Replacements in a nanobody against a SnoaL-like protein

The target is a SnoaL-like protein from Thermosporothrix.

Target sequence: MINVICAEDCGNAPKKQQLKDYTIACANNNFSSAAAFVTDTIVWDIVGQERFEGINRYTQALERLKEENITELHIENIITHGNTGAINGTKKLGNGTTIAFCDVFIFTSTRRNSSIKAISSYRIPLCS

Starting nanobody, numbered sequentially along the chain: QVQLVESGGGLVQAGGSLRLSCVVSGSISSSGVSGWYRQAPGKQRELVAAITSNGRTRYVDSVKGRFTISKDNAKKTVYLQMNSLKPEDTADYFCNLADFSLYYSNVWGQGTQVTVSS

Co-folded model of the target and the binder:
């Protein structure tokens, strides 16, 4: 069970709710649910590491790169404007490691029912 | 407590159609992903279709163009319309709700059997 910590106004807009839902799905390794938020042509760029194009490579990458034993997900900020969004926070693992993250998202449109077409991910392990 | 009750399974000949329903009872947030999964004997459970709270859908390749997931928020019901059924679609079908409120939950129904005869 992952303890999710988020401010009271976390996800108080449709696109913010999408980013929160996506992030929680990924943290719980529910990749079938995570994939429901993205397009078939999704581009996932793990900055400084690796880039994946298309839903099949994206899904394979999620499984290969999944984080095990997350005990806490702290969502600090969710910011949306137009077809762009960002979410940052930290993840605590069972072994005491903390990973800071920031994901930047591009949606297909500004509409509330749009899909995510691109994600740029930043990960920084923190000293424990 | 959230509960999911599936219905609409049964025996149908190849080429036929079925519509599965999943009624959600109890307290539920407006966020999350609903889905249908299936498990054939001796096989692992696989995603069939998913629908997000904002209506975005995703299908496994083997059912694209034949199956349609939808939901009716007023009735708290998730549907799977299955057309052009094939014997390989024979499986137990399970409704799933992943609720992404502050206390993540992942709830399963007990399943409904679909059998497609040749």
């Amino acid at each position: 069970m992952i303890n999710v910590i988020c401010a009271e106004d976390c996800g108080n807009a449709p696109k913010k709710q999408q980013l929160k839902d996506y992030t929680i799905a990924c943290a719980n390794n529910n990749f079938s649910s995570a994939a429901a938020f993205v397009t078939d042509t999704i581009v996932w760029d793990i900055v400084g590491q690796e880039r994946f194009e298309g839903i099949n490579r994206y899904t394979q990458a999620l499984e290969r790169l999944k984080e095990e034993n997350i005990t806490e997900l702290h969502i600090e900020n969710i910011i949306t404007h137009g077809n762009t969004g960002a979410i940052n926070g930290t993840k605590k693992l069972g072994n005491g490691t903390t990973i800071a993250f920031c994901d930047v998202f591009i949606f297909t449109s500004t509409r509330r029912n749009s899909s995510i077409k691109a994600i740029s991910s930043y990960r920084i392990p923190l000293c424990s | 407590q959230v509960q999911l009750v599936e219905s609409g399974g049964g025996l149908v000949q190849a080429g036929g159609s079925l519509r599965l329903s999943c009624v959600v009872s109890g307290s539920i947030s407006s966020s999350g992903v609903s889905g249908w999964y299936r498990q054939a004997p001796g096989k692992q459970r696989e995603l069939v279709a998913a629908i997000t709270s904002n209506g975005r859908t995703r299908y496994v390749d083997s059912v694209k163009g034949r199956f349609t997931i939808s939901k009716d928020n007023a009735k708290k019901t998730v549907y799977l319309q299955m057309n052009s059924l094939k014997p390989e679609d024979t499986a137990d079908y399970f409704c799933n709700l992943a609720d992404f409120s502050l206390y993540y939950s992942n709830v399963w129904g007990q399943g409904t059997q679909v059998t497609v005869s040749s």

All structures and binding effects described here are inferred by computation, not measured.

1. What does Y103K do in the binder's CDR3? Result: It is predicted to be advantageous, and Lys103 enters the baseline. Neither tyrosine nor lysine keeps a lasting hold on the target here. Elsewhere, binder Phe100 gains packing against target Ser33, and binder Leu102 against target Val4, so the benefit may come indirectly from how the loop settles.

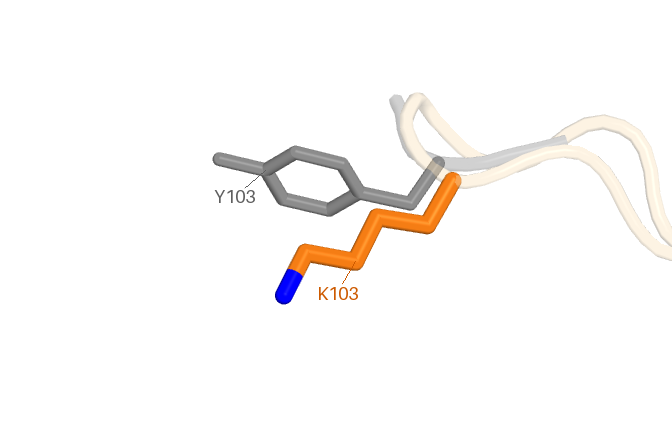
Y103K, with no target residue near enough to draw; close-ups show the old side chain in gray, the new one in orange and target residues in blue. Throughout, dashed lines are the polar contacts of just the one model drawn; the discussion ignores those that don't recur across predictions.

2. How does the CDR2 replacement S53K fare? Result: It comes out far behind the baseline in the prediction. Binder Ser53 only grazes target Asp21, and the lysine variant cannot be placed reliably on the target. A nearby acid might seem to invite a positive charge, but there may be too little room for so long a side chain.

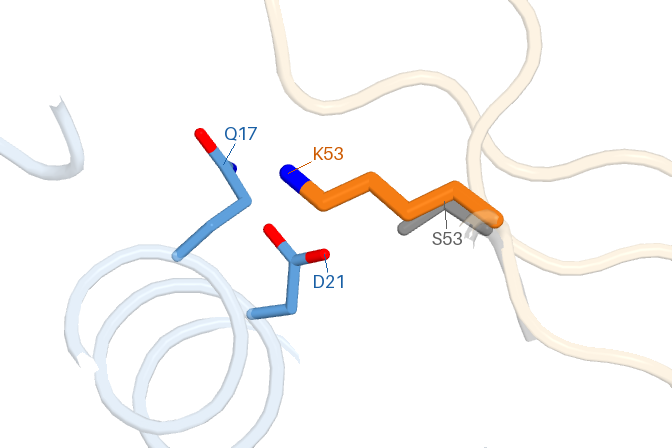
S53K laid onto the earlier design's pose, with target Gln17 and Asp21.

3. What happens when N54T in CDR2 is paired with S101Y in CDR3? Result: Predicted affinity falls sharply. In the baseline, binder Asn54 hydrogen-bonds to target Gln18 and the backbone of Arg112, while binder Ser101 brushes target Ile24. The variant has no dependable binding arrangement. Branched threonine may fit poorly or tyrosine may crowd the helix, but the two effects cannot be separated.

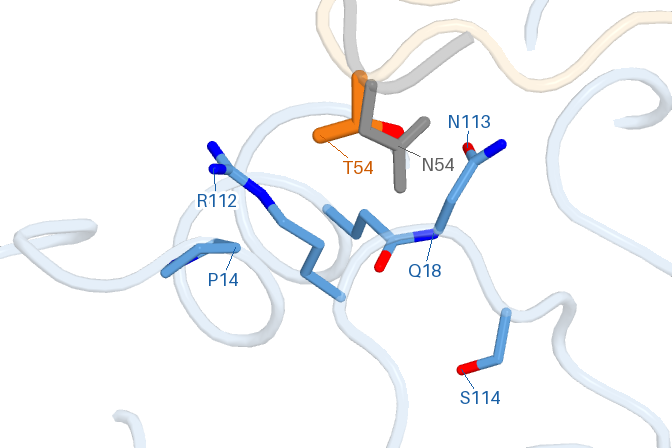
N54T with target Pro14, Gln18, Arg112, Asn113 and Ser114.

4. What is the effect of R58L in CDR2? Result: The variant is expected to be a much weaker binder, and its position on the target becomes uncertain. Binder Arg58 hydrogen-bonds to the backbone of target Ala35 and Val38, lies against Ala35, Ala36 and Ile55, and forms a salt bridge with Asp40. Leucine offers a nonpolar surface but neither charge nor side-chain hydrogen bonds, which probably explains the loss.

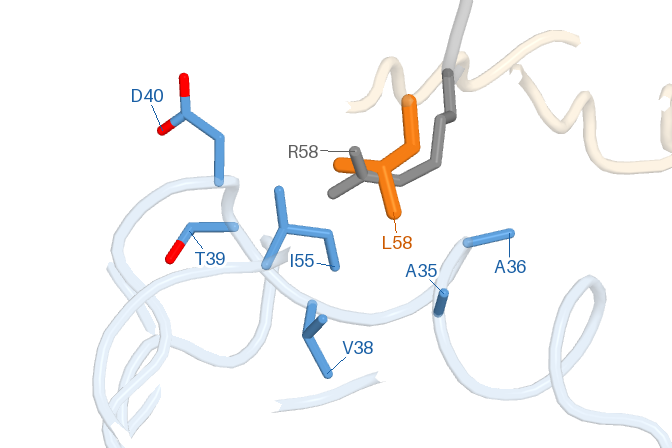
R58L with target Ala35, Ala36, Val38, Thr39, Asp40 and Ile55.

5. How do N54D in CDR2 and F100L in CDR3 fare together? Result: The pair is predicted to be highly damaging, and no convincing complex emerges. Aspartate lacks the hydrogen-bond donor that binder Asn54 can offer the backbone of target Arg112. Leucine is smaller than binder Phe100, whose ring spans target Asp21, Ile24, Ala25, Ser33 and Phe37. Either replacement could be responsible.

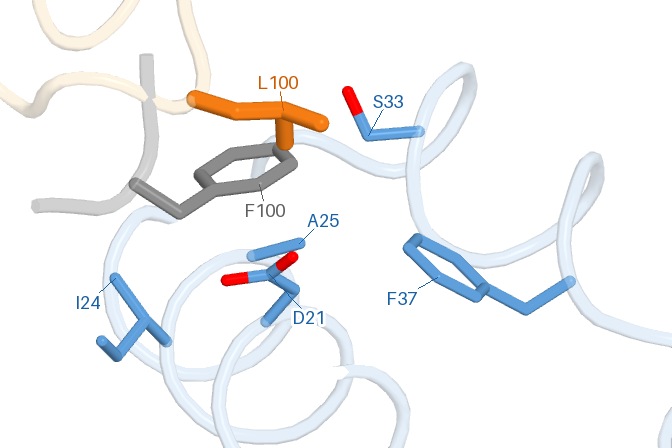
F100L with target Asp21, Ile24, Ala25, Ser33 and Phe37.

6. What follows from N106F in CDR3? Result: Predicted affinity drops steeply. Binder Asn106 makes only glancing contact with target Asn30, yet with phenylalanine the model finds no reliable placement. Losing so faint a contact hardly explains this; the large ring may disturb CDR3 or suit this polar spot poorly.

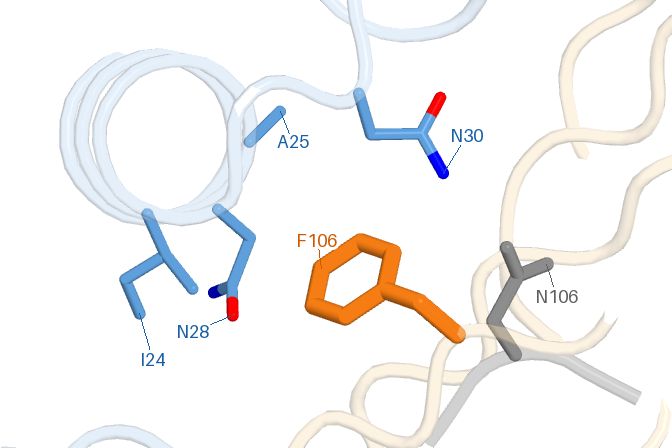
N106F with target Ile24, Ala25, Asn28 and Asn30.

7. How does T52M in CDR2 compare with the baseline? Result: It comes out far behind in the prediction, with no well-defined docking. Binder Thr52 rests against Ala36 and Phe37 on a target helix. Methionine is more hydrophobic, but it is also longer and more flexible, and it may not fit where compact threonine does.

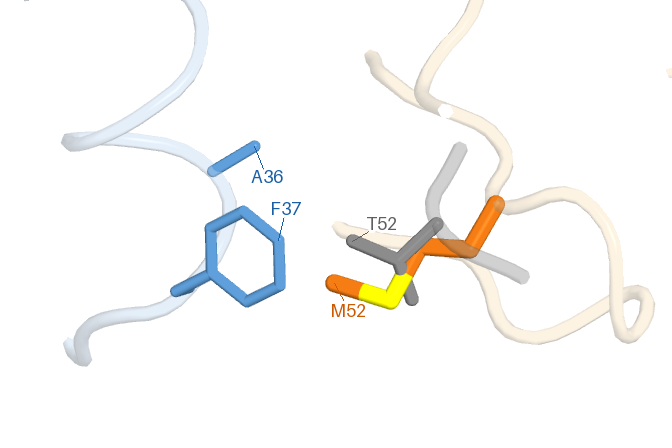
T52M with target Ala36 and Phe37.

8. What comes of combining G32L in CDR1 with T52A in CDR2? Result: This design is expected to be a far weaker binder, and how it would dock is unclear. Alanine trims the binder side chain that meets target Ala36 and Phe37. Leucine adds bulk where binder Gly32 just reaches target Asp21. Lost packing and new crowding are both plausible causes.

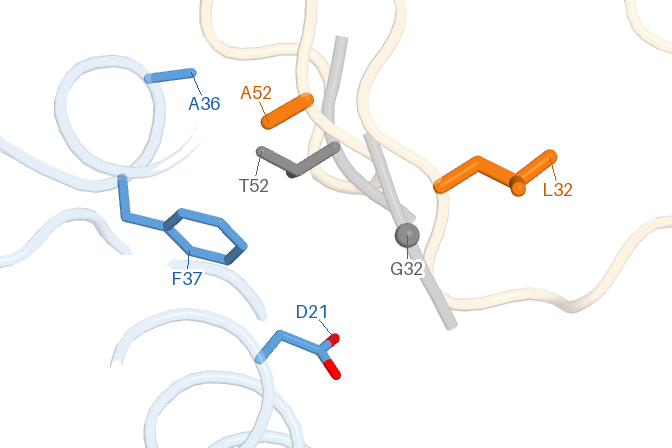
T52A and G32L with target Asp21, Ala36 and Phe37.

9. What do A50F and R56Q, both in CDR2, do together? Result: Predicted affinity falls a long way. Binder Ala50 lightly touches target Ala36, while binder Arg56 lies against target Ser115 and hydrogen-bonds to it. The variant yields no trustworthy arrangement. The phenyl ring may be too large for alanine's place, though this trial cannot separate that from the loss of arginine.

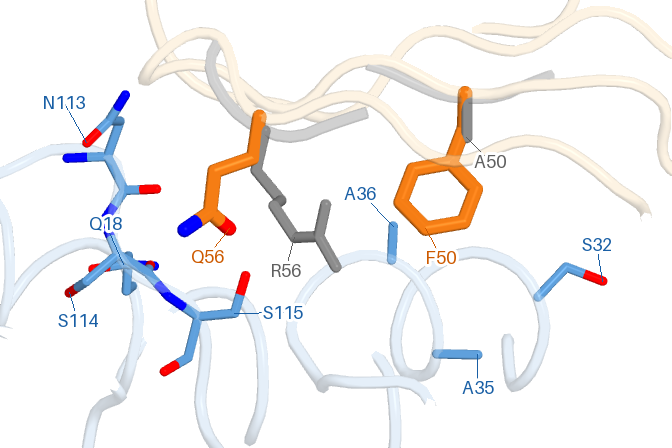
R56Q and A50F laid onto the earlier design's pose, with target Gln18, Ser32, Ala35, Ala36, Asn113, Ser114 and Ser115.

10. How does G32L in CDR1 fare alongside L102A in CDR3? Result: The combination is predicted to be severely damaging, leaving the complex unresolved. Alanine shortens binder Leu102, which leans on target Val4, while leucine again replaces the glycine beside target Asp21. Both designs carrying G32L fare badly, which casts suspicion on it without isolating it.

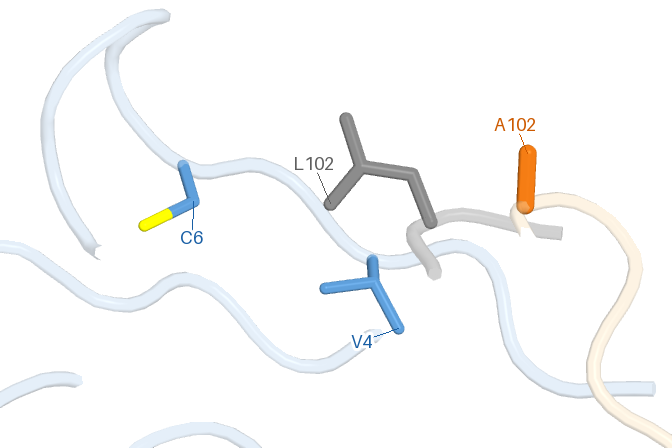
L102A with target Val4 and Cys6.

11. What does Y104S do in CDR3? Result: Predicted affinity falls markedly, and the binder has no clear seat on the target. Binder Tyr104 packs against target Ile24 and Asn28 and hydrogen-bonds to Asn30. Serine keeps a hydroxyl but lacks the ring's surface and reach, so it probably cannot serve either role.

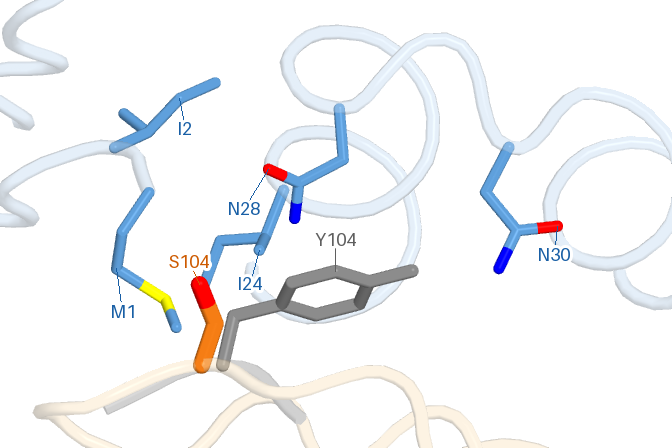
Y104S with target Met1, Ile2, Ile24, Asn28 and Asn30.

12. What happens with N54S and R56Q together in CDR2? Result: The pair comes out far ahead in the prediction, and both replacements join the baseline. Binder Ser54 rests against target Gln18, giving up asparagine's hydrogen bonds to Gln18 and the Arg112 backbone. Binder Gln56 trades arginine's hold on target Ser115 for hydrogen bonds to Gln18 and the Ser114 backbone, plus packing against Asn113. Binder Tyr104 loses its packing against target Ile24. The smaller residue at 54 may let glutamine bridge the target's helix and loop, though neither replacement can be credited alone. The loss in trial 9 now seems due to Phe50, or to Gln56 needing a different neighbor at 54.

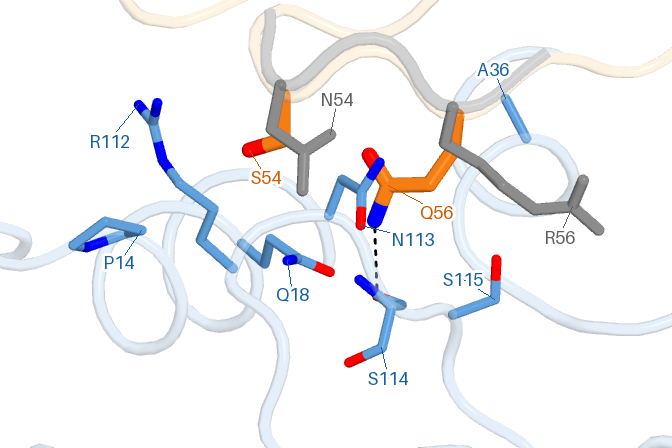
R56Q and N54S with target Pro14, Gln18, Ala36, Arg112, Asn113, Ser114 and Ser115.

13. What is the effect of G32K in CDR1 with R58F in CDR2? Result: The variant is expected to be a much weaker binder, and no credible docking is found. In this baseline, the backbone of binder Gly32 hydrogen-bonds to target Asp21, a close approach that lysine could disrupt. Phenylalanine cannot reproduce the hydrogen bonds of binder Arg58 or its salt bridge to target Asp40. Trial 4 suggests that losing this arginine could be enough.

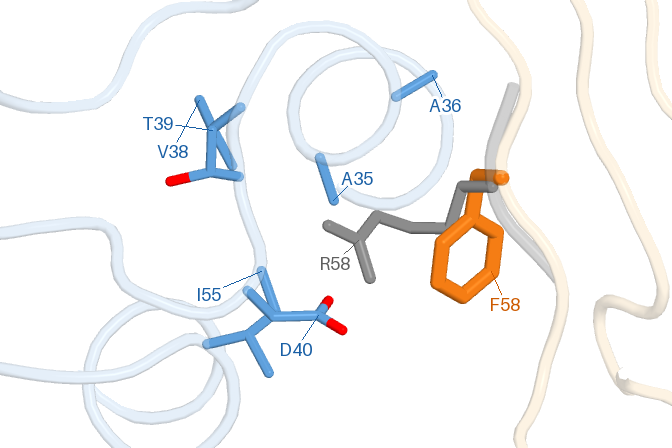
R58F laid onto the earlier design's pose, with target Ala35, Ala36, Val38, Thr39, Asp40 and Ile55.

14. How do S54L in CDR2 and S101G in CDR3 fare together? Result: Predicted affinity rises, and both replacements pass into the baseline. Binder Leu54 keeps serine's contact with target Gln18 and extends to Pro14, whose nonpolar ring suits a hydrophobic partner. Binder Gly101 gives up serine's faint touch on target Ile24. The added packing is a plausible cause, but glycine's backbone freedom may also contribute.

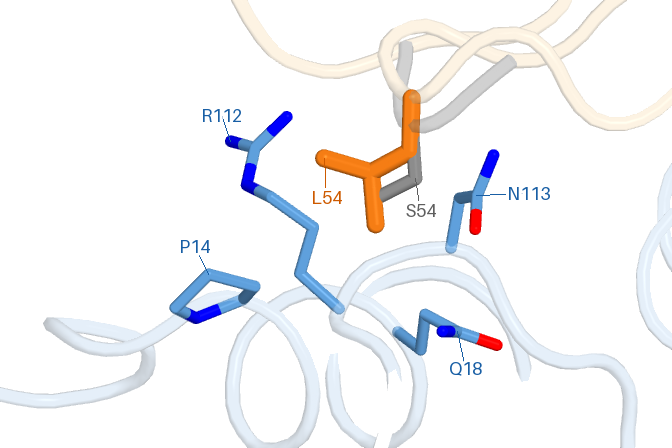
S54L with target Pro14, Gln18, Arg112 and Asn113.

15. What does Q56Y do in CDR2? Result: It is predicted to be strongly damaging, so the baseline keeps glutamine. Binder Tyr56 packs against target Ala36 and Ser115 and hydrogen-bonds to Ser115, but abandons glutamine's links to Gln18, Asn113 and the Ser114 backbone. Binder Phe100 gains packing against target Phe37, while binder Asp61 comes close to the like-charged target Asp40. The lost bridge and this repulsion probably outweigh the new contacts.

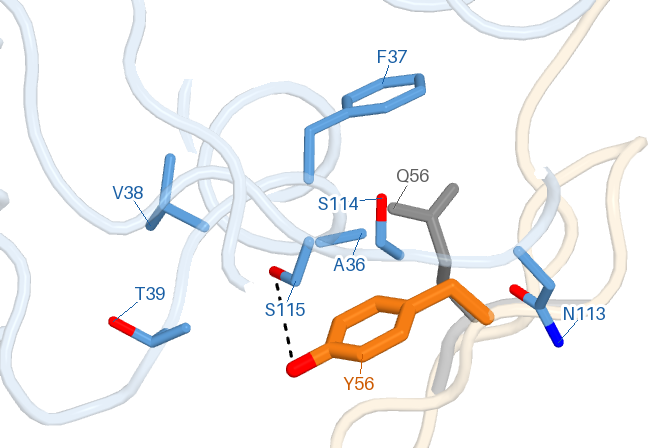
Q56Y with target Ala36, Phe37, Val38, Thr39, Asn113, Ser114 and Ser115.

The best design overall comes from trial 14 and differs from the start by N54L, R56Q, S101G and Y103K. It comes out far ahead of the starting nanobody in the prediction, with a confidently modelled interface.

Final sequence: QVQLVESGGGLVQAGGSLRLSCVVSGSISSSGVSGWYRQAPGKQRELVAAITSLGQTRYVDSVKGRFTISKDNAKKTVYLQMNSLKPEDTADYFCNLADFGLKYSNVWGQGTQVTVSS

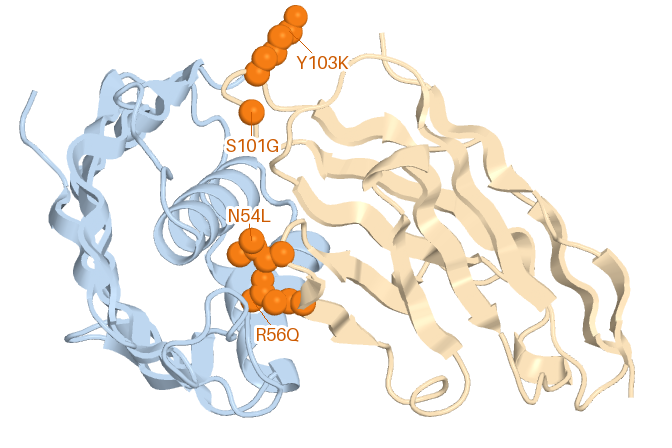
The whole final complex, with the target in pale blue, the binder in pale orange and side chains that differ from the start as orange spheres.

What does this target want from a binder? The predictions favor keeping arginine at binder position 58, where it bonds to the target backbone and shares target Asp40 with framework Lys64. They also favor tyrosine at 104, reaching target Ile24, Asn28 and Asn30, and compact threonine at 52 against target Ala36 and Phe37. Binder Phe100 covers target Asp21, Ile24 and Ala25, although its replacement is never tested alone. In the final model, binder Val33 and Tyr37 add packing, while binder Ser30, Ser31 and Ser53 supply hydrogen bonds to target Gln17 or Asp21.

Around target Pro14, Gln18 and the loop at Asn113 and Ser114, the favored pairing is nonpolar leucine at binder position 54 with neutral, hydrogen-bonding glutamine at 56. In CDR3, lysine at 103 is favored and glycine at 101 is compatible, though neither has a lasting target contact.

The predictions argue against removing Arg58 or the ring of Tyr104, and against Met52, Lys53, Tyr56 or Phe106 in the binder. Enlarging binder Gly32 or Ala50 also looks risky, though that evidence comes only from paired replacements. A residue that scarcely meets this target does not necessarily have room to grow.